Target, Caffeine-induced death protein 2 from Mucorales: MTDTPLNASTCYNLSFFKEMMKELRRVDDNIILRLNGTDTHSENACGDFFSQLSAAYKKRDDAIDYCLKVMDDELDRKNKLLQEDPDDYDTQSSIFSDETKRRMINNERMVEEAVRERTFQVFKNKCRVFDVSSLQAKK

Starting minibinder: MRVRFDNNEEAEAFKRRFLREAKKKLGKGRVIPYAYENEDGDEVLVYFYVSKSGEVAVLAWNLFKNDIEVYGIDLD

Modelled complex:
Amino acid sequence: MTDTPLNASTCYNLSFFKEMMKELRRVDDNIILRLNGTDTHSENACGDFFSQLSAAYKKRDDAIDYCLKVMDDELDRKNKLLQEDPDDYDTQSSIFSDETKRRMINNERMVEEAVRERTFQVFKNKCRVFDVSSLQAKK
Amino acid sequence: MRVRFDNNEEAEAFKRRFLREAKKKLGKGRVIPYAYENEDGDEVLVYFYVSKSGEVAVLAWNLFKNDIEVYGIDLD
């Protein structure tokens, strides 16, 4: 088990963050196998699967949101330091690296969008008895 | 030179050392940052230190692998 717990350190270490997101996406990576093990003729079984999928998505959303907040707070702190000493090369270069990390973390939203679209297409094709629109909820 | 670190914090500290040594060895200058995605899909930060006399030192930092390469100055 190589899970990295989600804390500020994970957000600063892009490799840890990306590995955590890869692990959290295993349900999507294995979507066909998991649906083959589900009674997709049962509306209740499809509903339970969809609920599990939605919970996994919320967990990934929460991880991204948390790390974006961590990076934004750190950038705010450093930008205030730069206002007091605009020629501070260390602060300037650190802001650039934090902005780059924030951009990479934010890019995970685009990966999530693509992954979820593929997963939903597979799910809808297998769970035809299930009306996704009634549980499409929030996004 | 090439070095590898266990985490971004250690690599960041080495990058700060690079900037201090570049200023010390090359004199006053400016830092020009740049970022790109390499063939493996990893984001690489490149910091150019350019002195007033036109001398250049370069640090390239793979944010995912924490590999750092330095050119143009000796950090021994």

All structures and outcomes here are model-based predictions, untested by experiment.

## Round 1: position 43

Carrying p.Glu43Val, the binder is predicted to attach about as firmly as the starting design, which remains the reference. On binder strand 3, Glu43 packs against target Thr100 and Met104 and forms a salt bridge with Arg103. The shorter, uncharged valine keeps only Met104, while binder Asn8 trades target Lys101 for Tyr12. The salt bridge appears dispensable here.

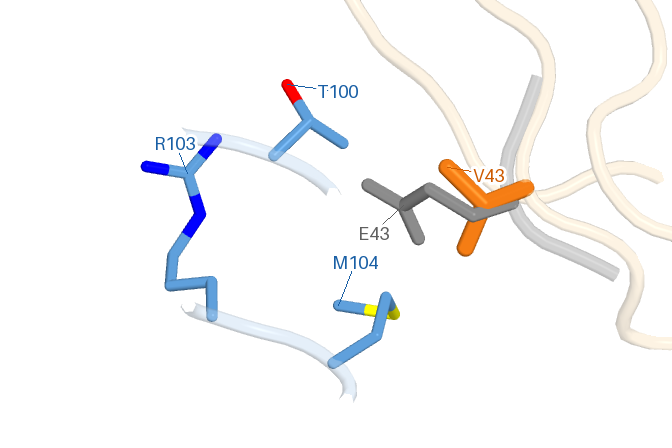
Close-up of p.Glu43Val with target Thr100, Arg103 and Met104, showing the old side chain in gray, the new one in orange and target residues in blue. Here and below, any dashes link polar atoms that lie close in one sampled model; the text follows the consensus of the predictions, so the two can differ.

## Round 2: position 45

The predicted effect of p.Leu45Ala on binding is strongly negative. Leu45, also on strand 3, lies against target Phe96, Ser97 and Thr100; with alanine, the binder cannot be placed reliably. A methyl group probably leaves too much of this helical surface uncovered, so leucine stays.

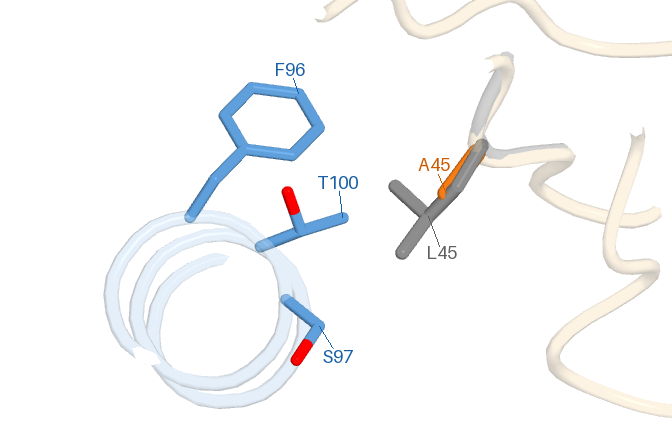
Close-up of p.Leu45Ala with target Phe96, Ser97 and Thr100.

## Round 3: position 49

Applied to the reference, p.Tyr49Phe is roughly binding-neutral in the model and is not adopted. Either ring on strand 3 only grazes target Tyr89, suggesting that the binder's hydroxyl contributes little.

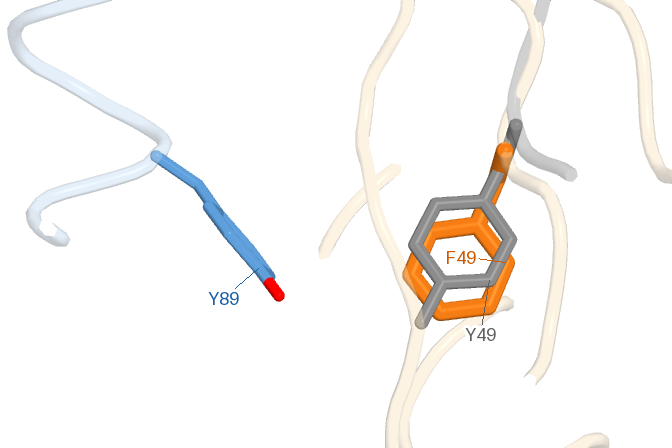
Close-up of p.Tyr49Phe with target Tyr89.

## Round 4: position 6

Following p.Asp6Asn, predicted binding is essentially unaltered, and the reference stands. Asp6, in a binder loop, brushes target Phe16, while asparagine makes no lasting contact. The negative charge seems unimportant at this peripheral site.

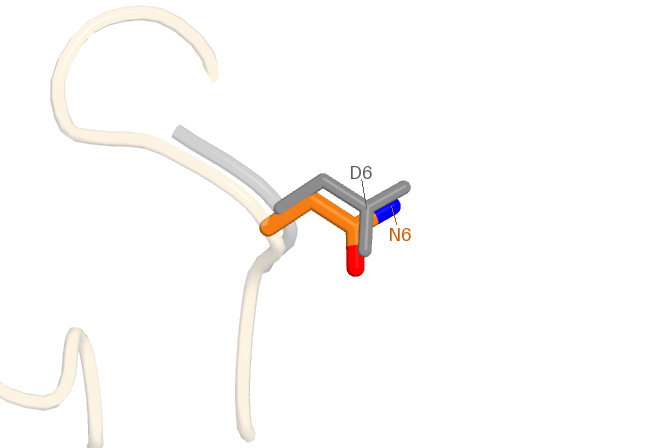
Close-up of p.Asp6Asn, with no target residue near enough to draw.

## Round 5: positions 31, 43 and 45

When p.Val31Thr/p.Glu43Trp/p.Leu45Asn is introduced, the modelled complex is far weaker, and the set is dropped. No dependable binding mode emerges. Polar side chains replace both Val31, which rests on target Tyr89 from strand 2, and Leu45, beside target Phe96; a bulky indole replaces the glutamate paired with target Arg103. Losing Leu45 is a plausible cause given round 2, but the three effects cannot be separated.

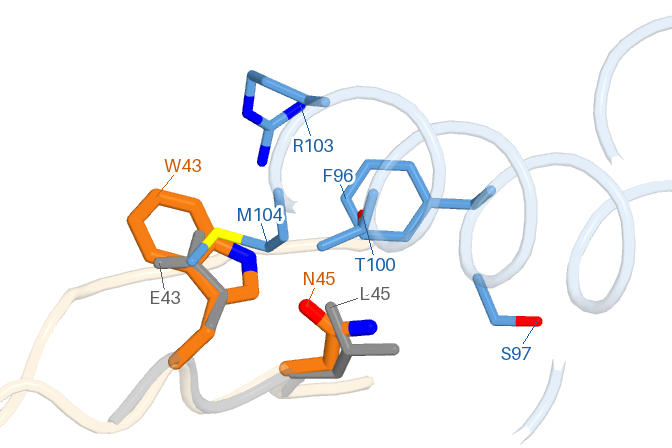
Close-up of p.Glu43Trp/p.Leu45Asn laid onto the reference pose, with target Phe96, Ser97, Thr100, Arg103 and Met104.

## Round 6: position 16

Carrying p.Arg16Asn, the binder is expected to attach more firmly, and this variant becomes the reference. Both residues pack against target Asp90 from helix 1. The contact changes are one turn away, where binder Glu12 gains a hydrogen bond to target Ser94 and a salt bridge with Lys101, though it also approaches the like-charged Asp98. The shorter side chain may let the helix settle more favorably.

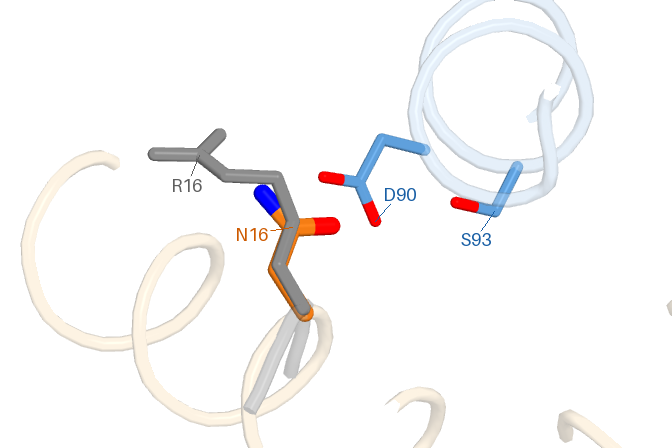
Close-up of p.Arg16Asn with target Asp90 and Ser93.

## Round 7: position 8

The computed effect of p.Asn8Ser is positive, and it joins Asn16 in the reference. On helix 1, Asn8 hydrogen-bonds to the backbone of target Leu14 and packs against Lys101. Serine instead hydrogen-bonds to the backbone of target Tyr12 and to Lys101, retaining the packing and backbone hydrogen bond with Asn13.

Binder Glu9 also gains a hydrogen bond to target Ser9, while binder Glu12 leaves both Asp98 and Lys101. A compact hydroxyl side chain seems to suit this polar patch.

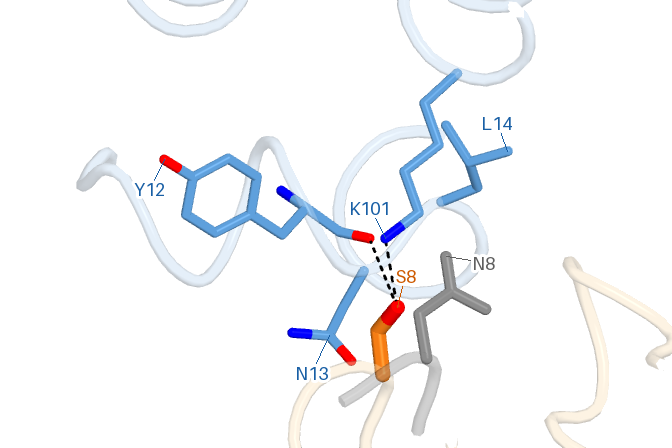
Close-up of p.Asn8Ser with target Tyr12, Asn13, Leu14 and Lys101.

## Round 8: positions 7, 12 and 20

Applied to the reference, p.Asn7Val/p.Glu12His/p.Arg20Lys strongly disfavors predicted binding and is discarded. The variant has no well-defined placement. In the reference, binder loop residue Asn7 only skims target Asn13, while on helix 1 Glu12 hydrogen-bonds to target Ser94 and Ser97, and Arg20 forms a salt bridge with Asp90. Histidine may be a poor substitute for a carboxylate between serines, but no mutation is tested alone.

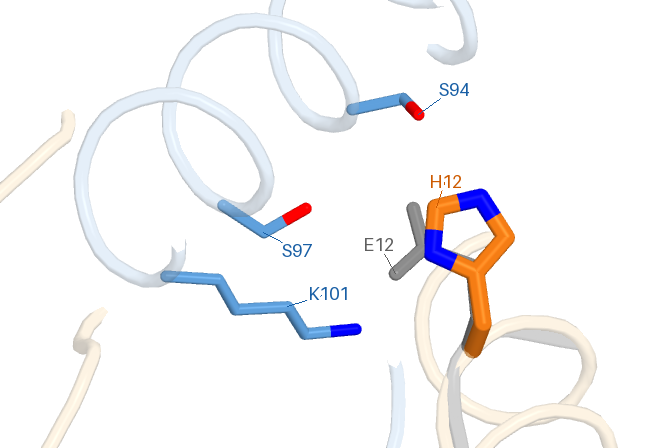
Close-up of p.Glu12His laid onto the reference pose, with target Ser94, Ser97 and Lys101.

## Round 9: position 9

Following p.Glu9Ser, predicted binding is sharply reduced, so glutamate stays. From helix 1, Glu9 hydrogen-bonds to target Ser9 and Asn13. Serine holds no persistent contact, and the salt bridge between binder Arg20 and target Asp90 also disappears. Unlike its neighbor at position 8, this site apparently needs glutamate's reach or its carboxylate.

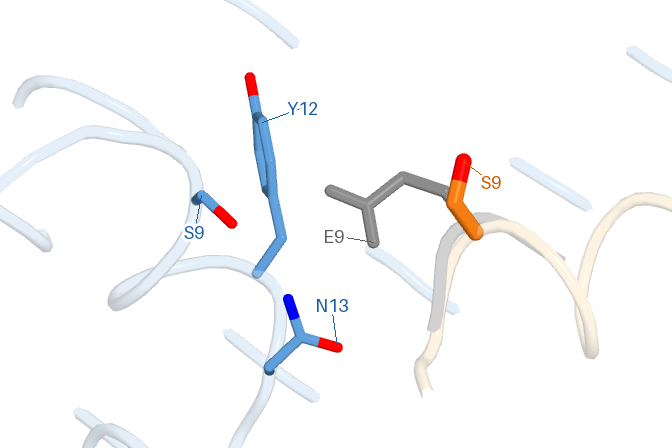
Close-up of p.Glu9Ser with target Ser9, Tyr12 and Asn13.

## Round 10: positions 8, 12 and 64

When p.Ser8Val/p.Glu12Gln/p.Phe64His is introduced, the predicted complex is much weaker, and the reference is retained. The binder adopts a different pose, with none of the new residues steadily engaged. Valine lacks the hydroxyl of Ser8, glutamine removes the charge facing target Ser94 and Ser97, and histidine is more polar than the loop phenylalanine that packs against target Ser15 and Lys18. Any of these could contribute.

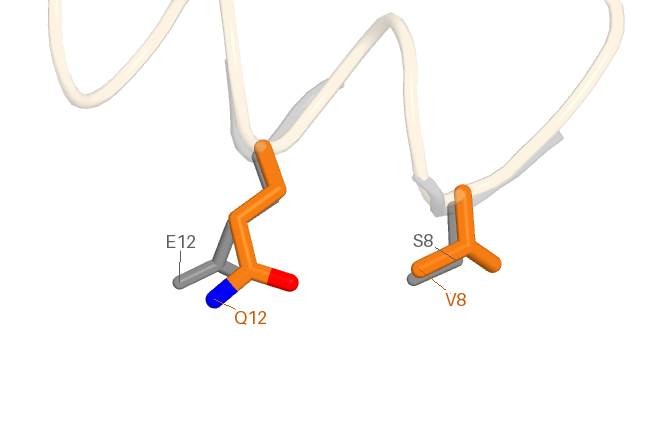
Close-up of p.Ser8Val/p.Glu12Gln with the old binder laid onto the new pose and no target residue near enough to draw.

## Round 11: positions 31, 49 and 74

Carrying p.Val31Leu/p.Tyr49Phe/p.Asp74Glu, the binder is predicted to attach more firmly, and all three mutations enter the reference. On strand 2, the longer Leu31 packs against target Ser93 where valine met Tyr89. Binder residue 49 packs against Tyr89 before and after, and binder Lys23 now joins it. Loop residue 74 has no stable target contact in either form.

Binder Glu12 loses its hydrogen bond to target Ser97, and Arg20 its salt bridge with target Asp90. Improved packing may outweigh these losses. Although p.Tyr49Phe was neutral on the starting design, the gain cannot be assigned to one mutation.

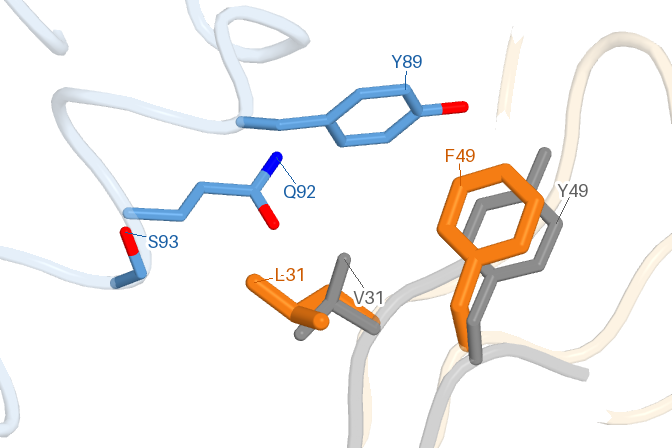
Close-up of p.Val31Leu/p.Tyr49Phe with target Tyr89, Gln92 and Ser93.

## Round 12: position 35

The modelled effect of p.Ala35Leu is negative, and alanine is kept. Ala35 on strand 2 packs against target Phe96, whereas leucine meets Thr100. Binder Glu43 loses target Thr100 and Arg103, and binder Glu12 loses Ser94. The extra bulk may disturb the sheet's fit, since losing those Glu43 contacts was tolerated in round 1.

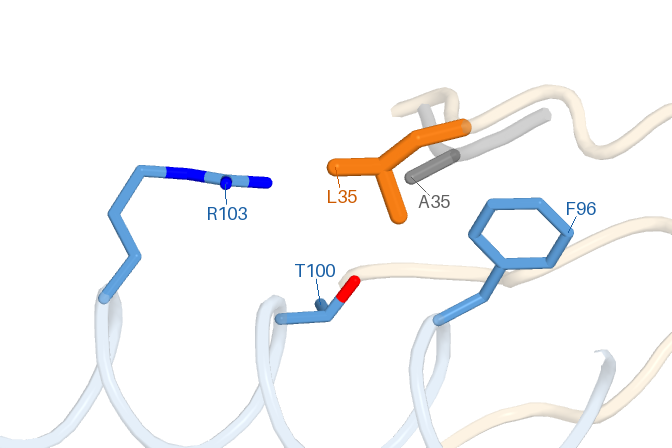
Close-up of p.Ala35Leu with target Phe96, Thr100 and Arg103.

## Round 13: positions 15, 23 and 45

Applied to the reference, p.Lys15Leu/p.Lys23Met/p.Leu45Phe is predicted to disfavor binding heavily and is set aside. The model finds no convincing arrangement. On helix 1, leucine cannot supply the hydrogen bond from Lys15 to target Ser93, and methionine replaces the lysine lying against target Tyr89. Phenylalanine at binder position 45 might crowd target Phe96, though its role is not isolated.

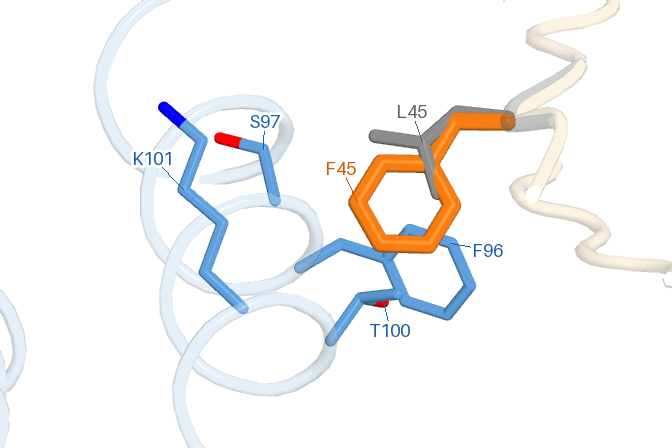
Close-up of p.Leu45Phe laid onto the reference pose, with target Phe96, Ser97, Thr100 and Lys101.

## Round 14: position 33

Following p.Pro33Met, computed binding is about the same, and proline stays. Pro33 on strand 2 packs against target Phe96. Methionine keeps that contact and extends to target Gln92 and Ser93, but binder Ala35 loses touch with Phe96. The gains and the loss may cancel.

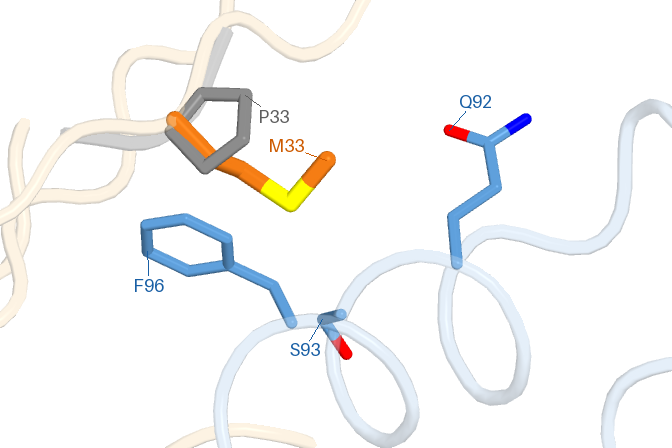
Close-up of p.Pro33Met with target Gln92, Ser93 and Phe96.

## Round 15: positions 34, 35 and 61

When p.Tyr34Met/p.Ala35Tyr/p.Trp61Asn is introduced, the predicted complex is weaker, and the set is not retained. Binder residue 34 remains marginal to target Phe96, while Tyr35 keeps Phe96 and adds Arg103. On strand 4, asparagine gives up Trp61's packing against target Ser97. Binder Leu31 gains target Tyr89, but binder Ser8 loses its hydrogen bond to the Tyr12 backbone. Bulk at position 35, as in round 12, or loss of the indole could be responsible.

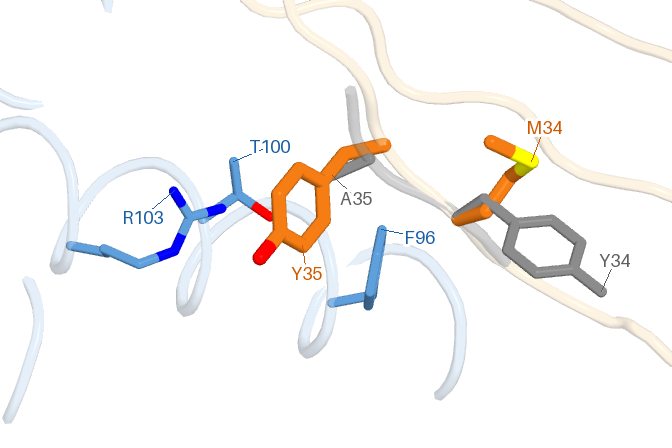
Close-up of p.Tyr34Met/p.Ala35Tyr with target Phe96, Thr100 and Arg103.

## Round 16: positions 15, 29 and 34

Carrying p.Lys15Gly/p.Gly29Gln/p.Tyr34Lys, the binder is expected to attach far less firmly, leaving the reference unchanged. Its position on the target becomes uncertain. Glycine removes the side chain that binds target Ser93 and may destabilize helix 1. Glutamine adds bulk on strand 2 where the Gly29 backbone hydrogen-bonds to target Tyr89, and lysine introduces charge at a site only glancing target Phe96. Their separate contributions are unresolved.

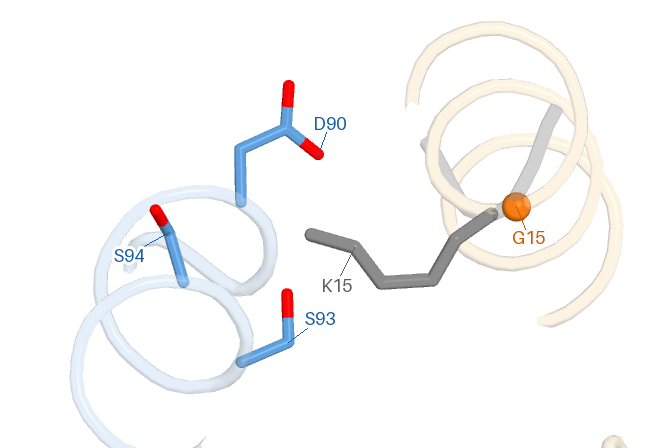
Close-up of p.Lys15Gly laid onto the reference pose, with target Asp90, Ser93 and Ser94.

## What the target wants

The best design is the round 11 reference, carrying p.Asn8Ser/p.Arg16Asn/p.Val31Leu/p.Tyr49Phe/p.Asp74Glu. It has a confidently modelled interface and far better predicted binding than the starting design.

Final sequence: MRVRFDNSEEAEAFKNRFLREAKKKLGKGRLIPYAYENEDGDEVLVYFFVSKSGEVAVLAWNLFKNDIEVYGIELD

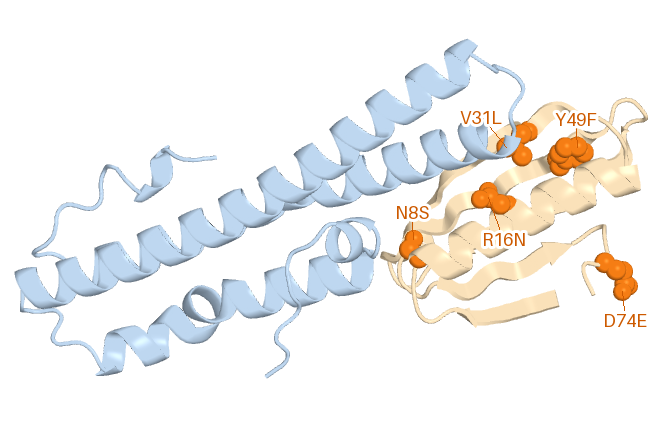
The final complex, with the target pale blue, the binder pale orange and side chains that differ from the start as orange spheres.

The predictions favor close packing along the target helix from Tyr89 to Met104. Binder Leu45 is central, with Pro33, Ala35 and Tyr47 also meeting target Phe96. Position 35 does best small, while position 33 accepts methionine. Binder Leu19, Lys23, Phe49 and the Gly29 backbone meet target Tyr89, and Leu31 covers Ser93. Binder Trp61 rests on target Ser97, and Leu63 and Phe64 reach target Leu14.

On binder helix 1, the predictions favor polar side chains of suitable length: serine at 8 and glutamate at 9 near target Asn13, and asparagine over arginine at 16. Binder Glu12 and Lys15, which hydrogen-bond to target Ser94 and Ser93, look worth keeping, although they were changed only in combinations.

The models argue against truncating binder Leu45 or Glu9 and against enlarging Ala35. Binder positions 6, 43 and 49 tolerate the single substitutions tried, and the salt bridges to target Arg103 and Asp90 appear optional.